Design review of a nanobody against an EndoIII-related endonuclease

Target, an EndoIII-related endonuclease from Bacillota, possibly a single domain: MVLSNAFSKDAIAVDTHVFRVSNRIGLADSKDVLTTEKQLMEIIPKNLWSISHHLLIYHGRNLCTARKPKCDKCPVKEFCLYFKGRKI

Starting nanobody: DVQLVESGGGLVHPGGSLRLSCAASGRTSDIRTSGWFRQAPGKDREFVAAIYWLSGKTYYADSVQGRFTISRDNDKNSVYLQMNSLKPEDTAVYYCAAAYTYRGPRDPSNYNYWGRGTQVTVSS

Here is the predicted structure of the unmutated complex.
């Protein structure tokens, strides 16, 4: 259903939210979008690429913002390398 | 922080098997990638195998593909290397490594923590 509409793609789209969030959490570790895309596609099963993209965008828009991220309310802060001080 | 301890090395005849273990302690929830590297006397350290903790995806050096199997046990914070059909050229010190990233699992510079190593000797 939702998968048939979104699953037609051969890649995970990496916009500014996906880029910021994935690199902060530690799902990726890169300074460029193409490398981040490759890293995410290696660790996320293909059947989850579309939902992962949307979840990362939603998270970046609502909680893990570029300025003043709401880390105190973040449900994944215990796994987030940025919150735990491993990422600069 | 993160400490890695290897075990299971030893002396084995060609064609034999060994199982290496790597126990992780400390801030183990930060680990994203575990790997095995090896170094023979007079040679550079070389990649053997790696596993991504999230997906379980594995990578192997061509020289060990089909003979070695990397695995992990999340409950014990341990990573294993099952080594079958061992050859004299597999003789080396084997190092366990861990990284906070998923970038380039074959590149030793991407790994943040290293064990002290365990000797594997394959000899008649």
């Amino acid at each position: 259903m939702v998968l048939s509409n979104a699953f037609s793609k051969d890649a995970i789209a990496v916009d500014t939210h996906v880029f910021r969030v994935s690199n902060r959490i530690g799902l990726a570790d890169s300074k460029d979008v193409l490398t981040t895309e490759k890293q995410l596609m290696e660790i996320i099963p293909k059947n989850l690429w579309s939902i992962s993209h949307h979840l990362l965008i939603y998270h970046g828009r609502n909680l893990c913002t570029a300025r003043k991220p709401k880390c105190d309310k973040c449900p994944v802060k215990e796994f987030c390398l940025y919150f735990k001080g491993r990422k600069i | 922080d993160v400490q890695l301890v290897e075990s299971g090395g030893g002396l084995v005849h060609p064609g034999g098997s060994l199982r290496l273990s790597c126990a992780a302690s400390g801030r183990t929830s930060d680990i994203r990638t575990s790997g095995w590297f090896r170094q023979a006397p007079g040679k550079d350290r070389e990649f053997v195998a790696a596993i991504y903790w999230l997906s379980g995806k594995t990578y192997y050096a061509d020289s060990v593909q089909g003979r070695f199997t990397i695995s992990r046990d999340n409950d014990k914070n341990s990573v294993y290397l099952q080594m079958n059909s061992l050859k004299p050229e597999d003789t080396a010190v084997y190092y366990c490594a861990a990284a906070y990233t998923y970038r380039g699992p074959r590149d030793p510079s991407n790994y943040n923590y290293w064990g002290r190593g365990t000797q594997v000797t394959v000899s008649s």

The site has three parts. Binder CDR1 faces target I25, G26, F79, L81, K84 and R86. CDR2 lies against helical target residues E42 and I43, while CDR3 reaches I43, loop residues L27 and D29, and the L81 and R86 patch. Numbering is sequential along each chain and follows no antibody scheme. All structures and binding outcomes here are computed, not measured. Each trial mutates the best binder so far, the incumbent, and is compared with it.

The first trial, Y to I at position 102 in CDR3, is predicted to strengthen binding. The tyrosine rests on target L27 and I43, whereas isoleucine settles against Q39. Binder L54 gains contact with target I43 as binder Y52 loses it, binder T101 gains a hydrogen bond to target D29, and binder Y113 loses its bond to target R86. The smaller side chain may let the loops seat better. This becomes the incumbent.

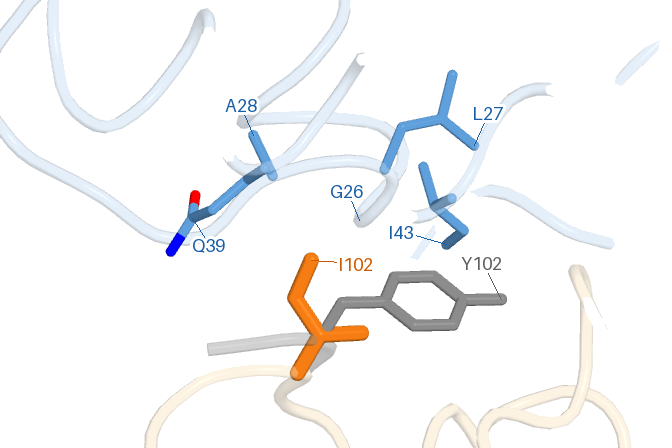
Y to I at position 102, old side chain in gray and new in orange, with target L27, Q39 and I43 in blue. Dashes in these pictures mark polar contacts in a single prediction; only those that persist from model to model count as bonds in the text.

With R to K at position 103 in CDR3, computed binding is essentially unchanged. Arginine lies against target D29, while lysine only grazes D29 and Q39. Both are positive, so close packing may matter little here. R103 stays.

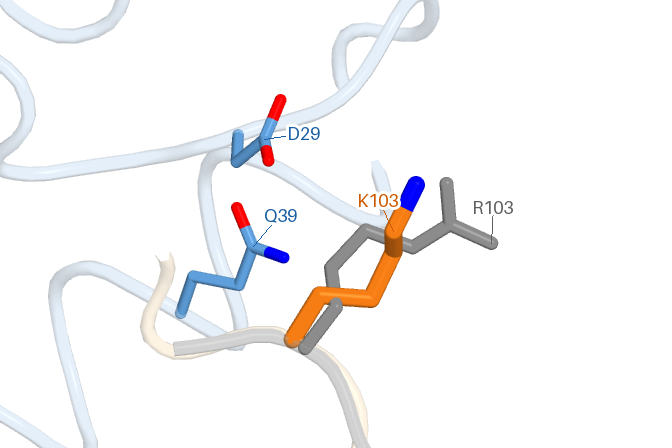
R to K at position 103, with target D29 and Q39.

S to I at position 55 in CDR2 is computed to be unfavorable. Isoleucine extends serine's contact with target I43 to I44, and binder Y52 replaces L54 against I43. The branched, nonpolar group may disturb the loop's fit. It is dropped.

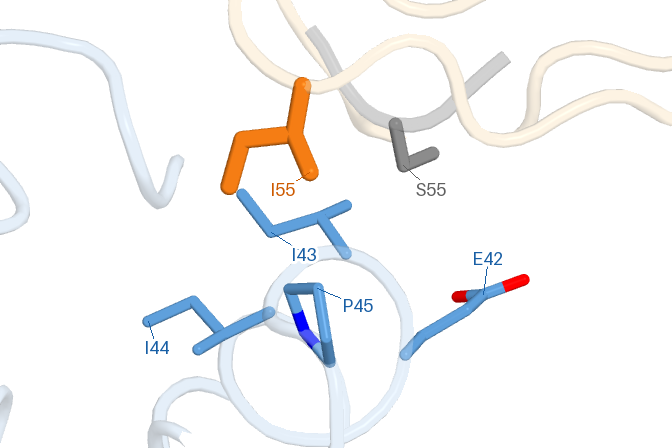
S to I at position 55, with target I43 and I44.

Changing Y to F at position 100 in CDR3 leaves predicted binding about level. The hydrogen bond to target R86 disappears, but the ring still lies against that arginine, suggesting that the hydroxyl is dispensable. The incumbent keeps Y100.

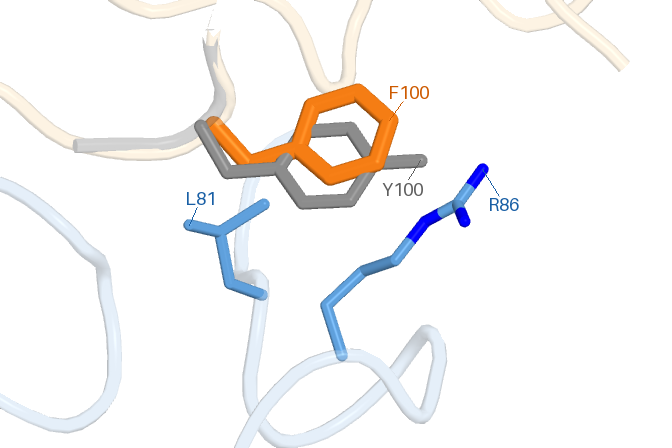
Y to F at position 100, with target L81 and R86.

S to A at position 55 makes no real difference to computed binding. Either small residue touches target I43, so serine's hydroxyl seems to add little. The incumbent stands.

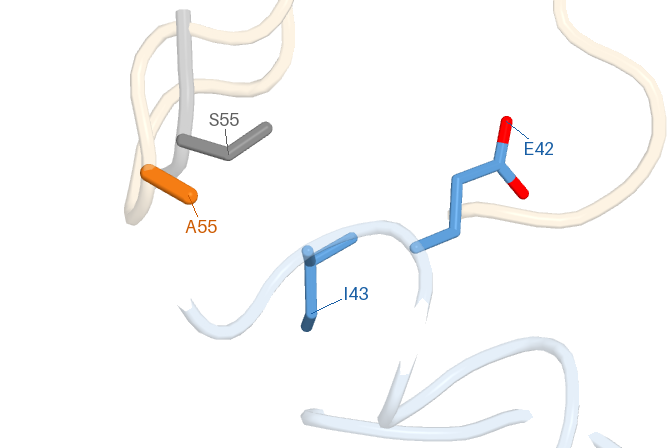
S to A at position 55, with target E42 and I43.

S to N at position 55 is predicted to boost binding. Asparagine keeps the contact with target I43 and adds hydrogen bonds to the backbone of E42 and I43. Its amide apparently reaches polar atoms that serine, alanine and isoleucine leave unused. N55 joins I102 in the incumbent.

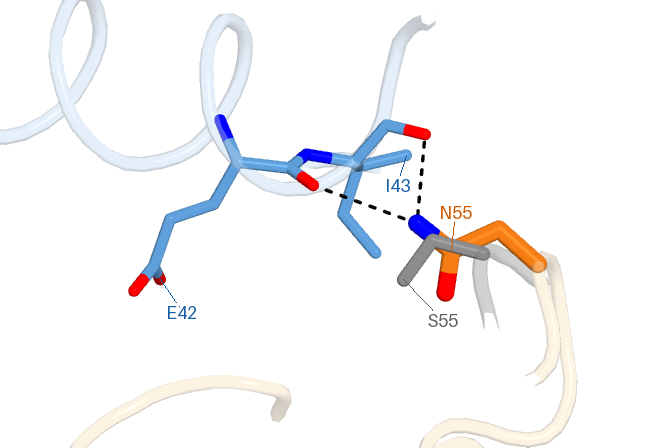
S to N at position 55, with target E42 and I43.

Computed binding goes down with Y to D at position 100. Tyrosine both packs against and hydrogen bonds to target R86, but aspartate hardly reaches R86 or L81. Since phenylalanine is tolerated, the missing ring is the likely cost, and an opposite charge does not compensate. Y100 remains.

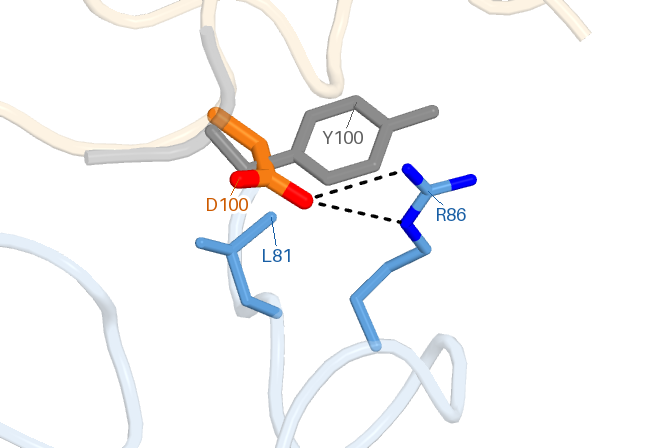
Y to D at position 100, with target L81 and R86.

Pairing R to Y at position 27 in CDR1 with Y to N at position 100 is predicted to weaken binding greatly. Binder R27 hydrogen bonds to the backbone of target K84, while its replacement finds no stable contact. Asparagine touches target L81 but gives up R86. Either loss could be responsible, and neither mutation is kept.

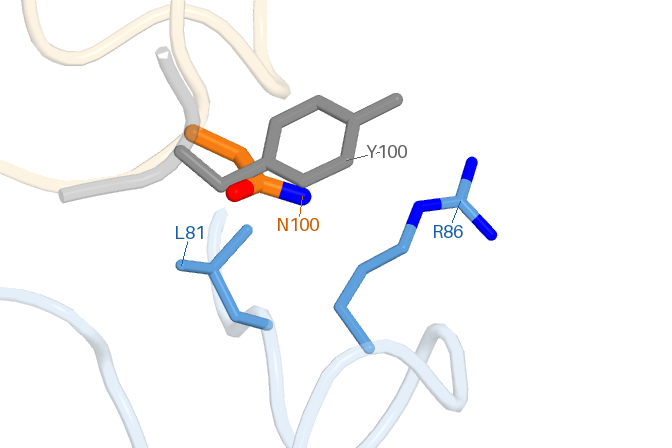
Y to N at position 100, with target L81 and R86.

R to E at position 27, together with T to N at position 101 in CDR3, is computed to be strongly unfavorable. Glutamate turns a like-charge approach to target R86 into a salt bridge, but forfeits the bond to the K84 backbone. Asparagine still touches target D29 without threonine's hydrogen bond. The lost bonds may outweigh the better charge match, though the mutations cannot be judged separately. Both are discarded.

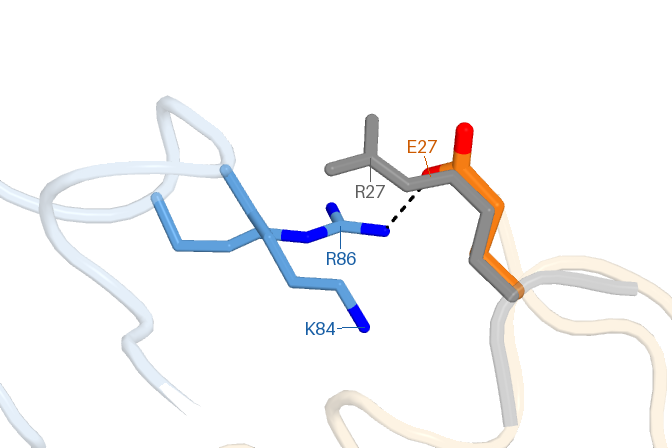
R to E at position 27, with target K84 and R86.

S to D at position 29 in CDR1 is predicted to diminish binding. Serine hydrogen bonds to target K84, which aspartate merely brushes. Another acid may be unwelcome near binder D30 and target E78. Serine is retained.

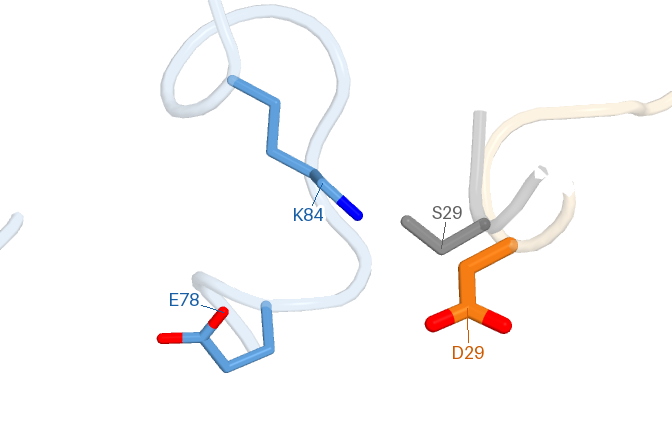
S to D at position 29, with target E78 and K84.

For S to K at position 29, computed binding holds steady. Lysine also loses the bond to target K84, but leans on F79. That packing may offset the loss, or aspartate's charge may be the real problem in the previous trial. The incumbent is unchanged.

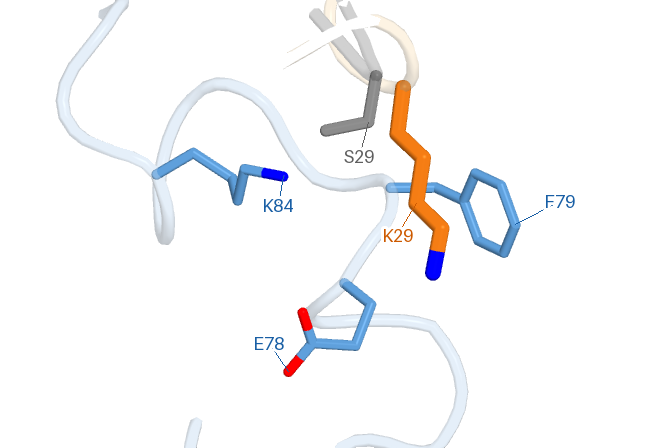
S to K at position 29, with target E78, F79 and K84.

I to L at position 102 sends computed binding sharply down. In the incumbent, isoleucine touches target Q39 and I43, while leucine keeps I43 and trades Q39 for A28. Tyrosine also lacks the Q39 contact, so isoleucine's branching near the backbone may suit this spot. The contacts alone do not explain so large a drop. I102 stays.

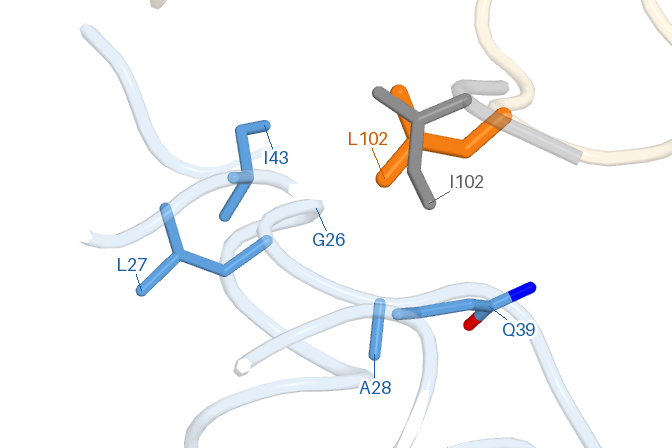
I to L at position 102, with target A28, Q39 and I43.

Combining S to L at position 29 with R to S at position 32, both in CDR1, is predicted to weaken binding severely. The model cannot place this binder with confidence, so its contacts are unknown. In the incumbent, R32 hydrogen bonds to the backbone of target I25, G26 and F79 and lies against L81, a span serine could not cover. That loss is a plausible cause, although leucine also removes the serine that bonds to target K84. The pair is set aside.

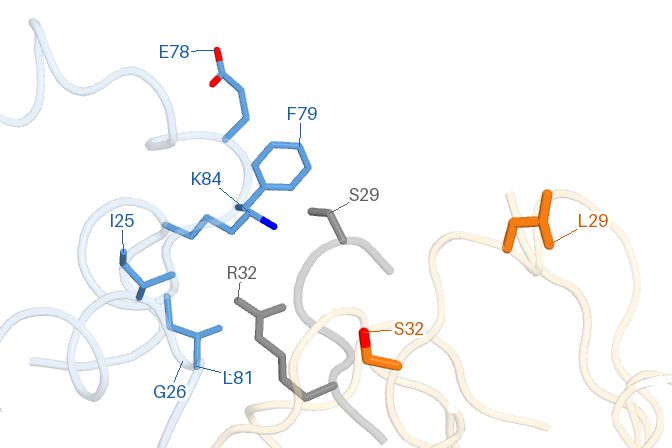
R to S at position 32 and S to L at position 29, with target I25, G26, F79, L81 and K84.

N to R at position 55, with Y to F at position 113 in CDR3, is computed to be unfavorable. Arginine still bonds to the backbone of target E42 and reaches P45, but loses the backbone bond to I43. Phenylalanine gives up tyrosine's faint contact with target R86. The lost bond may be the cost, but neither mutation is tested alone, and neither is carried forward.

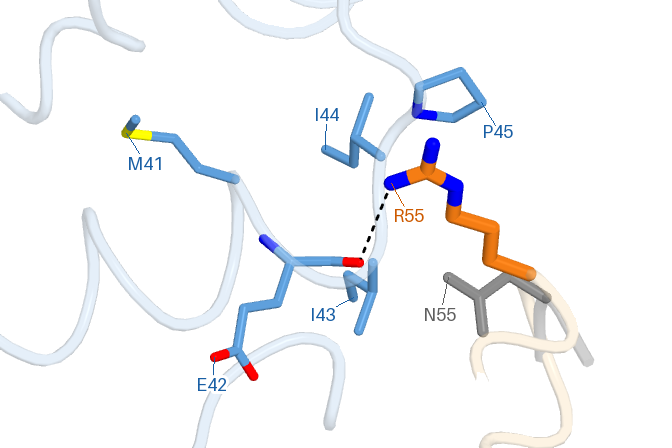
N to R at position 55, with target E42, I43 and P45.

D to S at position 30 in CDR1 is predicted to weaken binding. Aspartate forms salt bridges with target K84 and R86 and packs against L81, while serine scarcely touches any of them. Binder S29 also loses its bond to K84. A negative charge here appears to organize this basic patch, and D30 is kept.

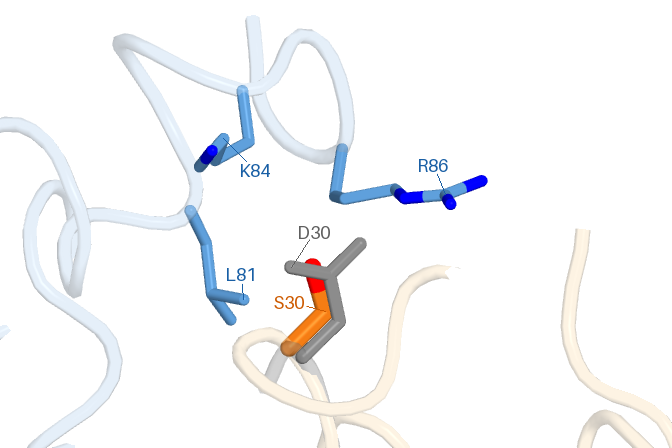
D to S at position 30, with target L81, K84 and R86.

With G to N at position 104 and Y to Q at position 113, both in CDR3, computed binding goes up substantially. Neither new residue holds a contact with the target, and of the old ones only tyrosine grazes R86. Binder I102 gains contact with target A28, but the contacts do not account for the improvement. A change in loop shape is possible, and neither mutation can be credited alone. Both enter the incumbent.

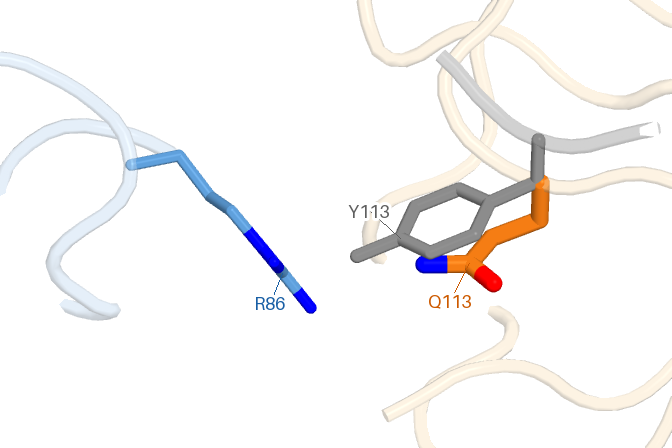
Y to Q at position 113, with target R86.

The best design carries N55, I102, N104 and Q113. It has a confidently modeled interface and is predicted to bind far more strongly than the starting nanobody.

Final sequence: DVQLVESGGGLVHPGGSLRLSCAASGRTSDIRTSGWFRQAPGKDREFVAAIYWLNGKTYYADSVQGRFTISRDNDKNSVYLQMNSLKPEDTAVYYCAAAYTIRNPRDPSNYNQWGRGTQVTVSS

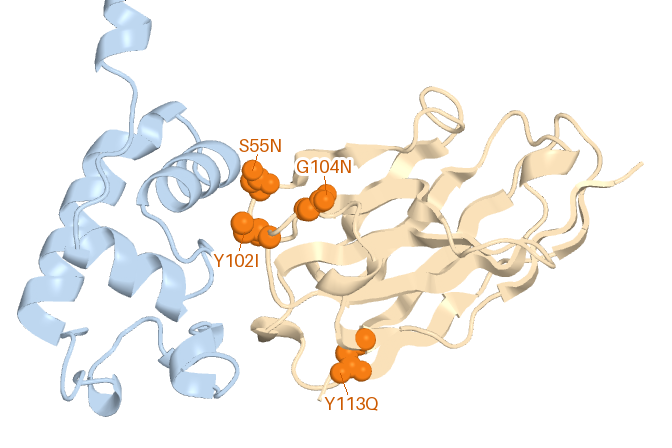
The final complex, with the target in pale blue, the binder in pale orange and side chains that differ from the start as orange spheres.

Against this target, the predictions favor an acid at binder position 30 to pair with target K84 and R86, and an aromatic ring at 100 to lie against R86. They favor asparagine at 55 for the backbone of target E42 and I43, and isoleucine at 102 beside target Q39. N104 and Q113 are favored as a pair, for reasons that remain unclear.

Binder R27, R32 and T101 supply hydrogen bonds that look worth preserving, although each is changed only alongside another mutation. Binder K57 and Y59 engage target E42, and binder D1 pairs with target R86, but these go untested. Lysine is tolerated at binder positions 29 and 103. The predictions argue against aspartate at 29 or 100, isoleucine at 55 and leucine at 102, so neither a matching charge nor a similar side chain should be assumed to fit.